Engineer: The target is the helix-hairpin-helix domain-containing protein from a Gemmatimonadota bacterium, and the binder is a minibinder.
Target sequence: MQRIISVAVLTICLYGSNAQGQVGKNETVLNPNRAGVEQLLALAQLDSALAEGIIKRRPFIGMEAFDAYLDSTLADSVQAELYVNLFLPINLNTASDAKMKLVPGVGKRMAHEFEEYRPYKSMAQWRREIGKYVDDDELARMERYVFLENRP
Starting binder sequence: DEKSFEEWFQDDPQFRDEMEEIMRDQLFAIETFEELKELKLRKAGKGKGKKGGVEEDFEEEDRKYQKEREERMKEVMEELMKEMERSRRA

A model of the two together, with the target as the first chain:
């Protein structure tokens, strides 16, 4: 345990500029697996006990697992409010219908539209297709919660 | 016939990539727990005169956390294998 922690801490320190606890450029969306204590406690929907529980339960394998963890603790409407600021982005090509509906503001209709144009080859394609249904502000907002990766 | 963790790790580059991200997330979790402990100590230090009792509770909490971490990582590895298997079926 301590040897593994020590090696990993040195590696992180050497690269120093690793990802913050945030998602996206306009960094109001926090990552449940990486957000710091102060960042979590700044969220109105979390008390100290729940923030500690999140930290101790890390890592979460995707947004569906994180949502399931909170089901016993928070009402659905409180969870929806929380997810505006604390979210694990979903993969546009592989996310389940359930995961897509966890994106703030995405319901049955929009989840259907996300699925309809799969597979996406670029974020530009996603913006073009989904932009037919929503204005630019809503498109930019939703983009904070999704990703598309071209992996080798 | 289910693949073992070792078979997934040897055979599937995407699985290896996901495991690397999980290990990074684990390291952040450990660091954040240390930050949480320090925050608790500052609050306790303001209100308490007995330091020995706080240090003893801190050591017990650390032992529990280490044990919970080992159990959590086993669960996470199983969760990832299940998630990857579902993804390949779809």
């Amino acid at each position: 345990m301590q040897r593994i922690i020590s090696v990993a801490v040195l590696t992180i320190c050497l690269y120093g500029s690793n990802a913050q606890g945030q998602v996206g450029k306009n960094e109001t969306v926090l990552n449940p697996n990486r957000a710091g204590v102060e960042q979590l406690l700044a969220l109105a929907q979390l008390d100290s006990a729940l923030a500690e529980g999140i930290i101790k339960r890390r890592p979460f394998i995707g947004m569906e697992a994180f949502d399931a963890y909170l089901d016993s603790t928070l009402a659905d409407s409180v969870q929806a409010e929380l997810y505006v600021n604390l979210f694990l982005p979903i993969n546009l090509n592989t996310a389940s219908d359930a995961k897509m509906k966890l994106v703030p503001g995405v319901g049955k209709r929009m989840a259907h539209e996300f699925e309809e144009y799969r597979p996406y080859k670029s974020m530009a394609q996603w913006r073009r297709e989904i932009g037919k249904y929503v204005d630019d502000d809503e498109l930019a907002r939703m983009e904070r919660y999704v990703f598309l990766e071209n992996r080798p | 016939d289910e693949k073992s963790f070792e078979e997934w790790f040897q055979d599937d580059p995407q699985f290896r990539d996901e495991m690397e991200e999980i290990m990074r997330d684990q390291l952040f979790a450990i660091e954040t727990f240390e930050e949480l402990k320090e925050l608790k100590l500052r609050k306790a230090g303001k209100g308490k005169g007995k330091k020995g009792g706080v240090e003893e509770d801190f050591e017990e909490e650390d032992r529990k956390y280490q044990k919970e971490r080992e159990e959590r990582m086993k669960e996470v590895m199983e969760e990832l294998m299940k998630e990857m298997e579902r993804s390949r079926r779809a």
Structures and binding changes alike come from a computational model; none of them has been observed in an experiment. The template is the best-ranked binder so far. The first design makes D17E/L27K, both on the binder's helix 2, where neither old residue has a steady target contact. Is D17E/L27K predicted to be deleterious to binding of the target?

Analyst: No, it is predicted to be neutral, so the template stays as it was. Neither E17 nor K27 gains a steady contact. Binder R24 now sits near target R34, a like charge, but the ranking hardly moves. Edits that face away from the target would be expected to matter little.

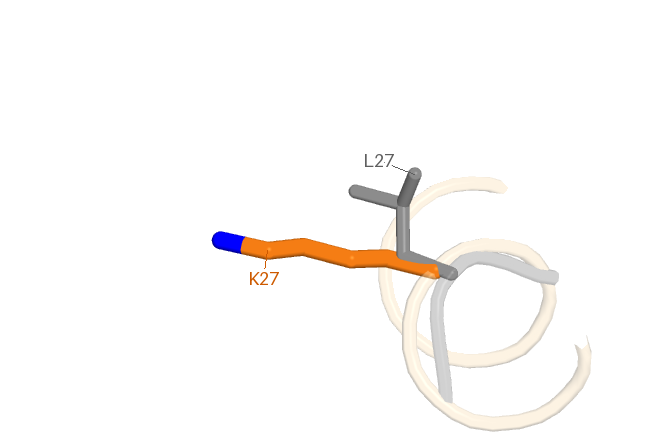
L27K, with the old side chain in gray and the new one in orange; no target residue, which would be blue, is close enough to be drawn. Each close-up shows one of several predicted models, with close polar atoms joined by dashes; only those that persist from model to model count as bonds in the text.

Engineer: Next is R24H/Q66E on that same template. R24, on helix 2, makes only slight contact with target R34, and Q66, on helix 3, has no steady contact. Categorise R24H/Q66E: affinity-enhancing, affinity-reducing or affinity-neutral?

Analyst: Affinity-reducing by prediction, and by a large margin, so the template is kept. The model finds no dependable placement for this variant, so there are no new contacts to read. The old contacts were too slight to explain so large a drop, and the pair doesn't show which edit is responsible.

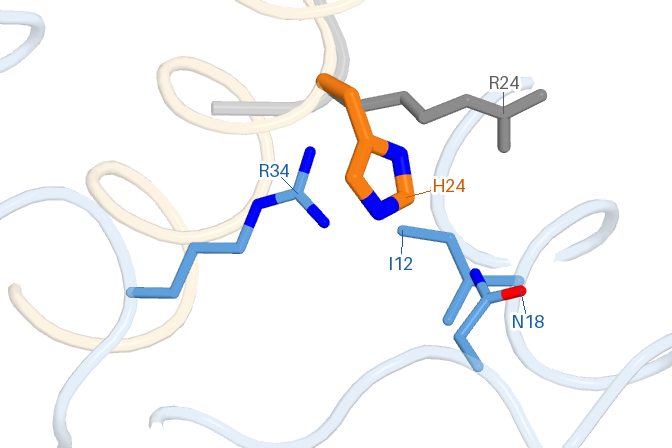
R24H, with the variant laid onto the earlier design's pose, near target I12, N18 and R34.

Engineer: Now L27H/L39V, both on helix 2. L27 has no steady contact, and L39 lightly touches target V37 and L41. Any predicted binding penalty from L27H/L39V?

Analyst: None, and no bonus either; the template is unchanged. H27 still has no steady contact, while V39 packs against target V37. Valine is smaller than leucine but still nonpolar, which probably suits a valine neighbour well enough.

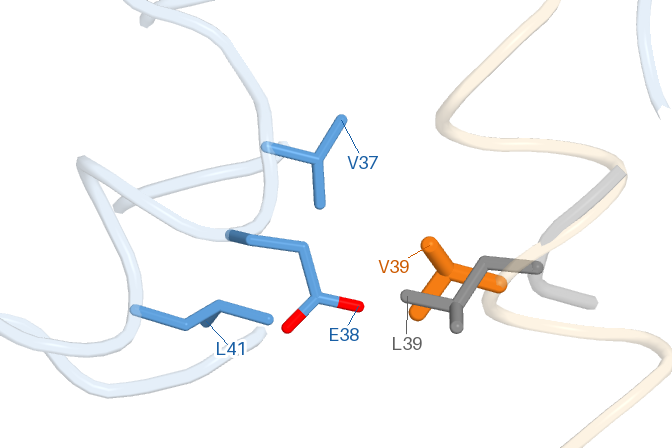
L39V, with the old binder laid onto the new pose, near target V37, E38 and L41.

Engineer: The next design carries F28I/S87E. F28, on helix 2, packs against target R34; S87, near the end of helix 3, has no steady contact. Is the F28I/S87E variant predicted to be worse at binding than the template?

Analyst: No, it's predicted to be better, so it becomes the new template. I28 still packs against R34, and E87 now packs against target T94. Binder E79 also comes to rest on target I61. The longer side chain at 87 plausibly helps it reach T94, but the two edits came together, so neither can take the credit.

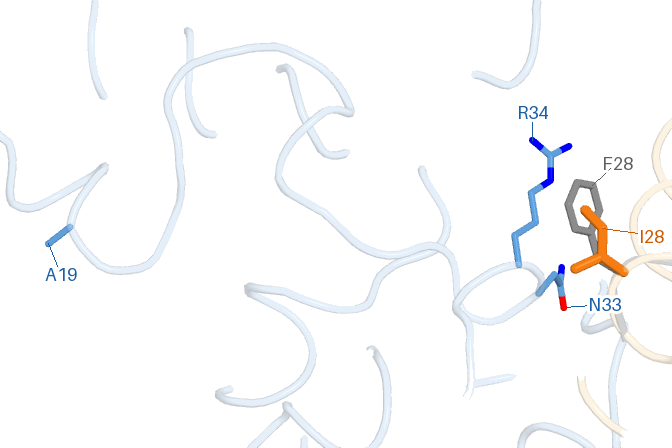
F28I, near target A19, N33 and R34.

Engineer: On the template with I28 and E87, the next design tries E18F/E35F, both on helix 2. E18 forms a salt bridge with target R151, and E35 lightly touches target G36 and V37. Is E18F/E35F predicted to be deleterious?

Analyst: Yes, deleterious by prediction, so the template stays. The pose shifts. F35 packs on V37, but F18 only grazes target E149. A likely factor is that phenylalanine has no charge with which to replace the salt bridge to R151.

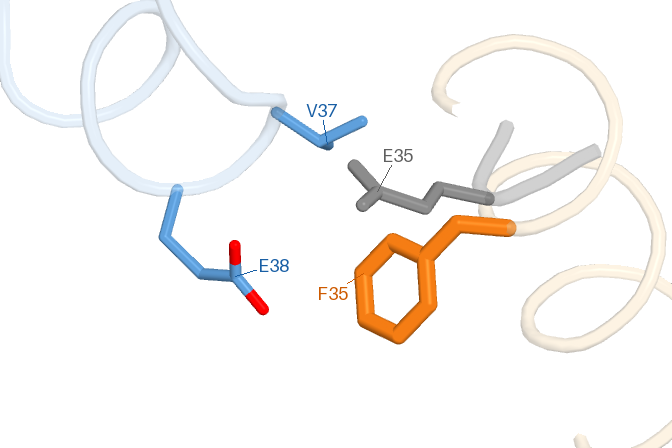
E35F, with the old binder laid onto the new pose, near target V37 and E38.

Engineer: Next, D25W/R72Q. On helix 2, D25 packs against target N33 and forms salt bridges with R34 and R151. On helix 3, R72 packs on target R57, despite the like charge, and its side chain hydrogen-bonds to the backbone of R57 and P59. Categorise D25W/R72Q: enhancing, reducing or neutral?

Analyst: Affinity-reducing, with a large predicted loss; the template holds. W25 spreads over N33, R34, P59, L88 and R151, and Q72 keeps only the backbone bond to R57. The pose shifts, and binder E75 loses its salt bridge with R57. Tryptophan gains surface but gives up the negative charge that faced two arginines, which may be part of the cost.

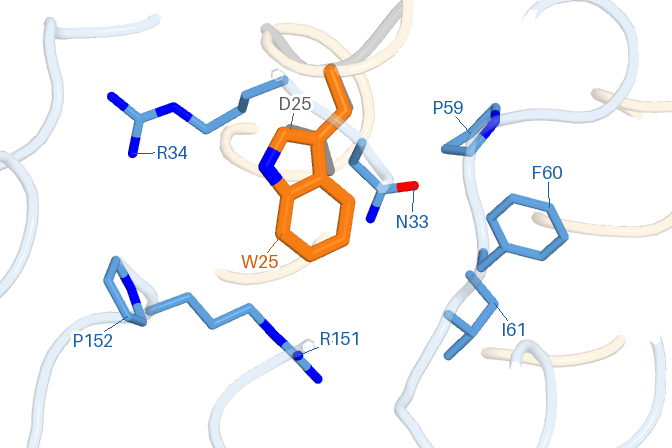
D25W, with the old binder laid onto the new pose, near target N33, R34, P59, F60, I61, R151 and P152.

Engineer: R72 comes up again in L36V/R72K. L36, on helix 2, packs against target V37 and E52; R72 has the contacts just described. Any predicted penalty from L36V/R72K?

Analyst: Yes, a large one, and the template is retained. V36 still packs on V37 and E52. K72 touches R57, R58 and P59 but hydrogen-bonds only to the backbone of R57, and the E75 salt bridge is lost again. Lysine keeps the positive charge, so charge alone doesn't seem to be enough at 72, though L36V may contribute.

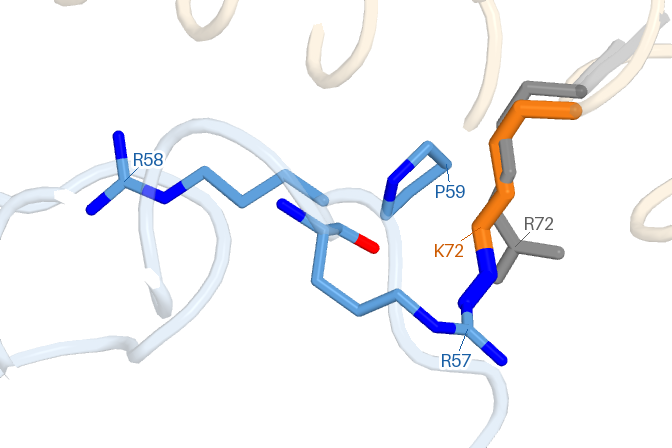
R72K, with the old binder laid onto the new pose, near target R57, R58 and P59.

Engineer: Now the binder's far end: R86H/A90T, with R86 on helix 3 and A90 in the closing loop. Neither has a steady contact. Is the R86H/A90T variant predicted to be worse than the template?

Analyst: No, they're predicted to be comparable, and the template doesn't change. H86 and T90 have no steady contact either, which fits the flat result.

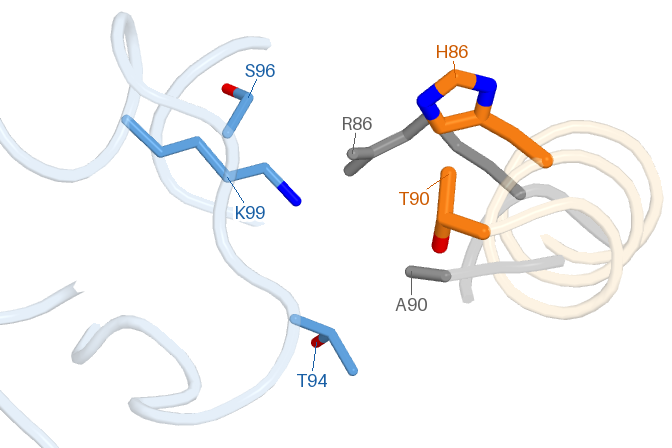
R86H and A90T, near target T94, S96 and K99.

Engineer: Nearby on helix 3 is E79D/E87R. E79 packs against target I61 and E87 against T94. Is E79D/E87R predicted to be deleterious?

Analyst: No, it's neutral by prediction; the template stands. D79 still rests on I61 and R87 on T94, even with target K99, a like charge, close to R87. Binder R86 also hydrogen-bonds to the backbone of T94. Both contacts survive, which may be why little changes.

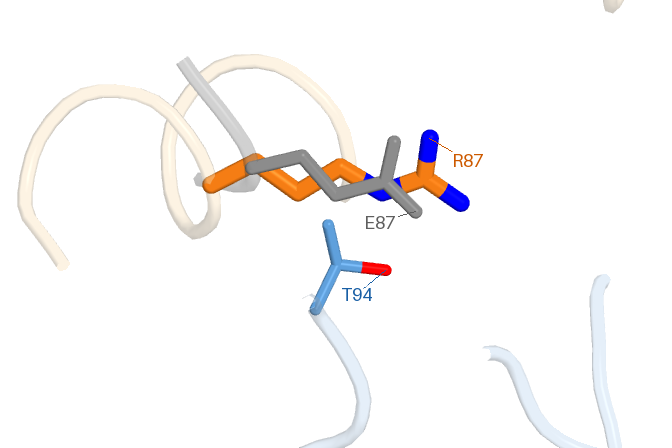
E87R, near target T94.

Engineer: Next, T32Q/E75D. T32, on helix 2, packs on target G36 and I55 and hydrogen-bonds to R58. E75, on helix 3, forms a salt bridge with R57. Categorise T32Q/E75D.

Analyst: Affinity-reducing, and the predicted loss is large, so the template stays put. Q32 keeps G36 and I55 but now hydrogen-bonds to the backbone of V37. D75 has no steady contact, and the pose shifts. Aspartate has the same charge as glutamate but is shorter, which may be why the salt bridge is lost; T32Q could matter as well.

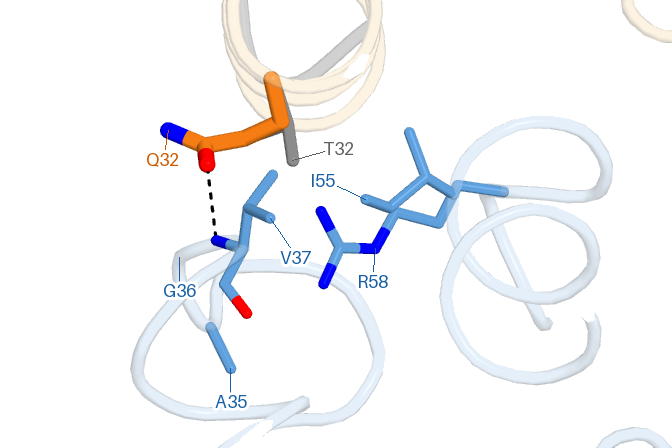
T32Q, with the old binder laid onto the new pose, near target A35, G36, V37, I55 and R58.

Engineer: Still on helix 3, R72F/V76I. R72 has its backbone hydrogen bonds and its packing on R57, and V76 packs on target P59 and I61. Any predicted binding penalty from R72F/V76I?

Analyst: Yes, a heavy one; the template is kept. F72 packs on R57, R58 and P59, and I76 still covers P59 and I61, but the E75 salt bridge goes. Phenylalanine's side chain cannot hydrogen-bond as arginine's does, a plausible reason that more packing doesn't make up the difference.

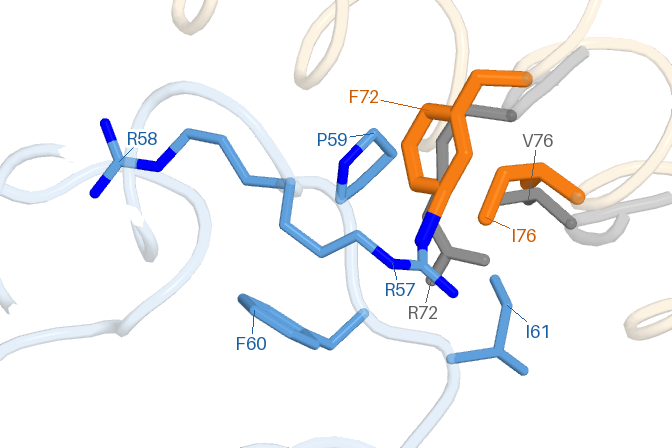
R72F and V76I, near target R57, R58, P59, F60 and I61.

Engineer: Back on helix 2, I28T/R42N. I28 packs on target R34, and R42 lightly touches target E38. Is the I28T/R42N variant predicted to be worse than the template?

Analyst: Yes, far worse, so the template is unchanged. T28 still packs on R34, N42 has no steady contact, and the pose shifts. Threonine is more polar than isoleucine, which may suit this spot less, but the contacts don't account for the size of the drop.

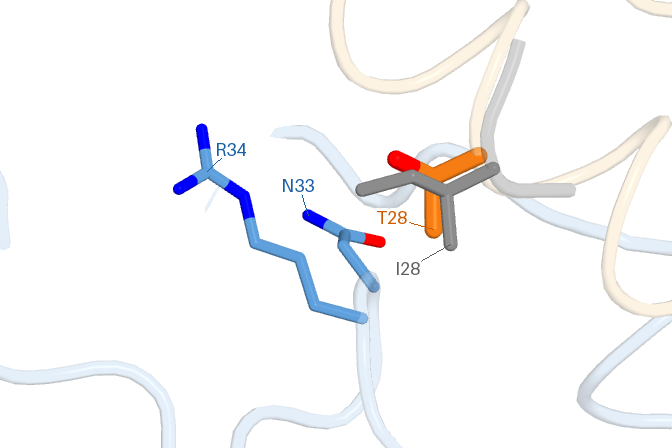
I28T, near target N33 and R34.

Engineer: Then L36A/E83L. L36 packs on target V37 and E52, and E83, on helix 3, forms a salt bridge with K99. Is L36A/E83L predicted to be deleterious?

Analyst: Yes, strongly deleterious by prediction; the template remains. A36 only brushes V37, and L83 makes slight contact with I61 and K99. Binder T32 picks up packing on V37. One edit cuts away nonpolar bulk and the other removes a charge partner for K99, so either or both could be costly.

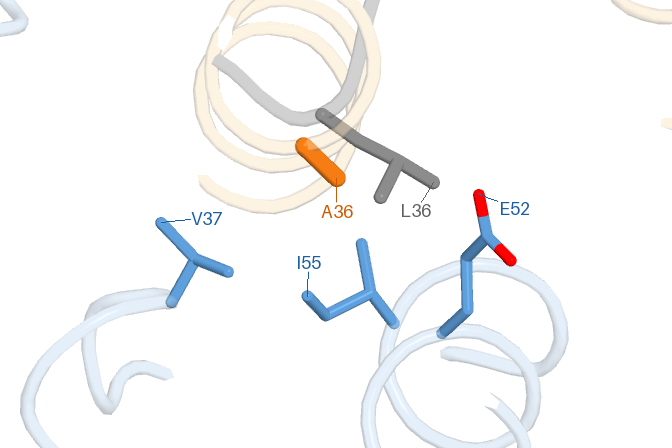
L36A, with the old binder laid onto the new pose, near target V37, E52 and I55.

Engineer: Two earlier positions return in E18M/E75D. E18 bridges to target R151, and E75 to R57. Categorise E18M/E75D.

Analyst: Affinity-reducing by prediction, so the template carries on as it is. Neither M18 nor D75 has a steady contact, and the pose shifts. Losing both salt bridges is a reasonable explanation, but the design can't separate them.

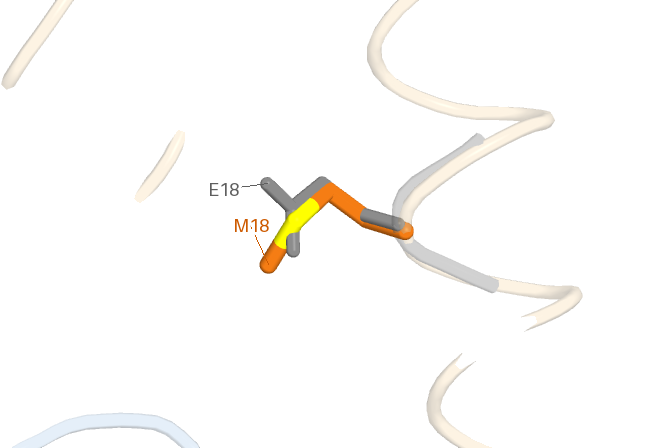
E18M, with the old binder laid onto the new pose; no target residue is close enough to be drawn.

Engineer: Now V76I/E87S, both on helix 3. V76 packs on P59 and I61, and E87 on T94. Any predicted penalty from V76I/E87S?

Analyst: Yes, a penalty, and the template stays. I76 keeps P59 and I61, but S87 only skims T94, and binder M73 loses its packing on P59. Serine's short side chain may reach T94 poorly, though V76I can't be cleared.

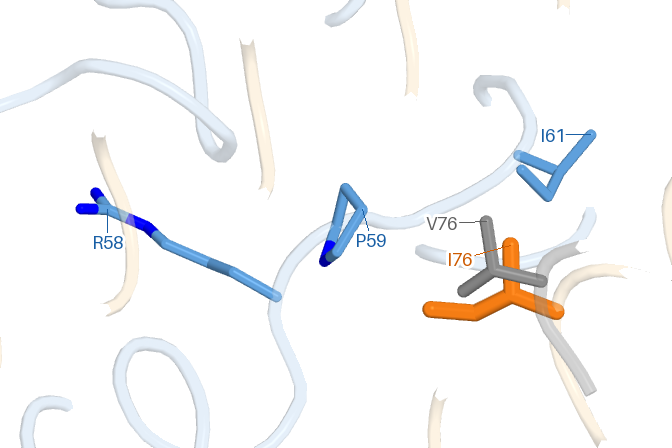
V76I, near target R58, P59 and I61.

Engineer: Position 18 again, in E18R/R69Q. E18 has its salt bridge to R151. R69, on helix 3, hydrogen-bonds through its side chain to the backbone of target K56 and R58. Is the E18R/R69Q variant predicted to be worse than the template?

Analyst: No, it's predicted to be better, and it becomes the new template. R18 packs against target E149, an oppositely charged neighbour, and Q69 keeps both backbone hydrogen bonds. The pose shifts: binder I22 moves from I61 to P59, M23 packs on V9 and Y65 on K56, while M73's packing and the E75 salt bridge are lost. The gain belongs to the pair.

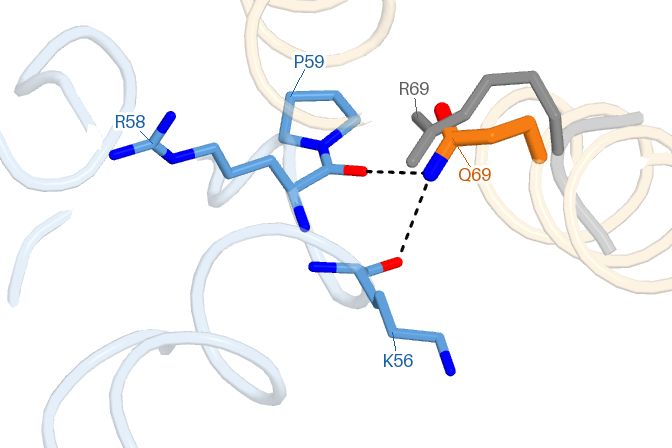
R69Q, with the old binder laid onto the new pose, near target K56, R58 and P59.

Engineer: On the template with R18 and Q69, the next design is E21D/E31P on helix 2. E21 forms a salt bridge with target R34, and E31 has no steady contact. Is E21D/E31P predicted to be deleterious?

Analyst: Yes, severely so, and the template is kept. The model gives no reliable pose, so no new contacts can be read. Proline tends to disrupt helices, which makes E31P a plausible culprit, but the shorter acid at 21 could also weaken the link to R34.

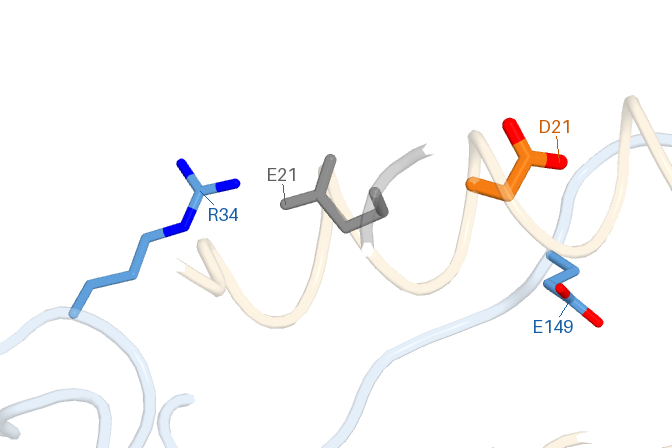
E21D, with the variant laid onto the earlier design's pose, near target R34 and E149.

Engineer: And R72E/L80S, on helix 3? R72 still packs on R57 and hydrogen-bonds to the backbone of R57 and P59; L80 lightly touches target I61. Categorise R72E/L80S.

Analyst: Affinity-reducing, with a large predicted loss, so the template stays. Again the pose is unreliable. R72E reverses the charge where arginine's side chain held the backbone, which may hurt, but L80S also changes a nonpolar residue to a polar one.

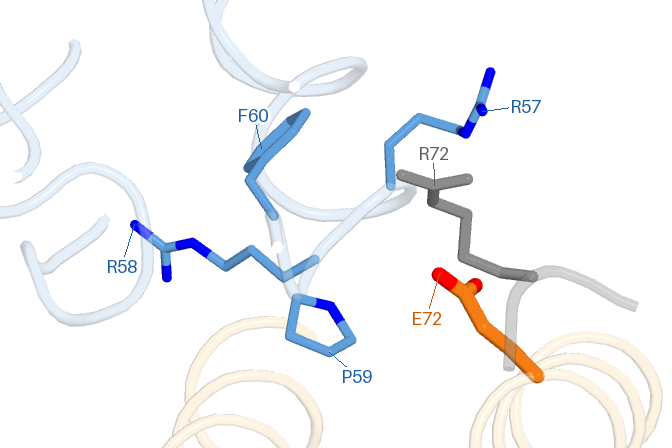
R72E, near target R57, R58, P59 and F60.

Engineer: Which binder ends up best, and what does this target want?

Analyst: The best is the template with E18R/F28I/R69Q/S87E, predicted to rank far above the start.
Final binder sequence: DEKSFEEWFQDDPQFRDRMEEIMRDQLIAIETFEELKELKLRKAGKGKGKKGGVEEDFEEEDRKYQKEQEERMKEVMEELMKEMERERRA

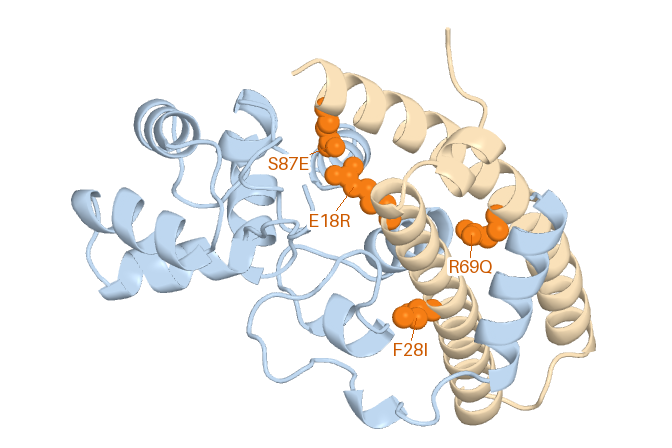
The whole final complex, with the target in pale blue, the binder in pale orange and the side chains that differ from the start as orange spheres.

Engineer: And the lessons?

Analyst: The predictions favor matching each patch of the target. Around target N33 and R34, they favor acids at binder 21 and 25 and a nonpolar side chain at 28, where isoleucine fares better than threonine in the pairs tried. Against V37 and E52, leucine at 36 looks safest, with K40 bridging to E52.

Along target K56 to I61, arginine at 72 is the clearest preference: Q, K, F and E all come with large predicted losses, though always beside another edit. Position 69 needs a side chain that can hydrogen-bond to the backbone, and glutamine serves. Valine at 76 covers P59 and I61, and isoleucine shows no advantage. The E75 salt bridge is absent from the best binder, so it isn't essential there.

At the edges, position 18 does better with arginine near E149 than with phenylalanine or methionine. A long side chain at 87 suits T94, and E83 pairs with K99. What to avoid is trading charged or hydrogen-bonding residues for bulk alone, trimming L36, or putting proline in helix 2. Each caution rests on paired edits, so it is a lead to test one edit at a time.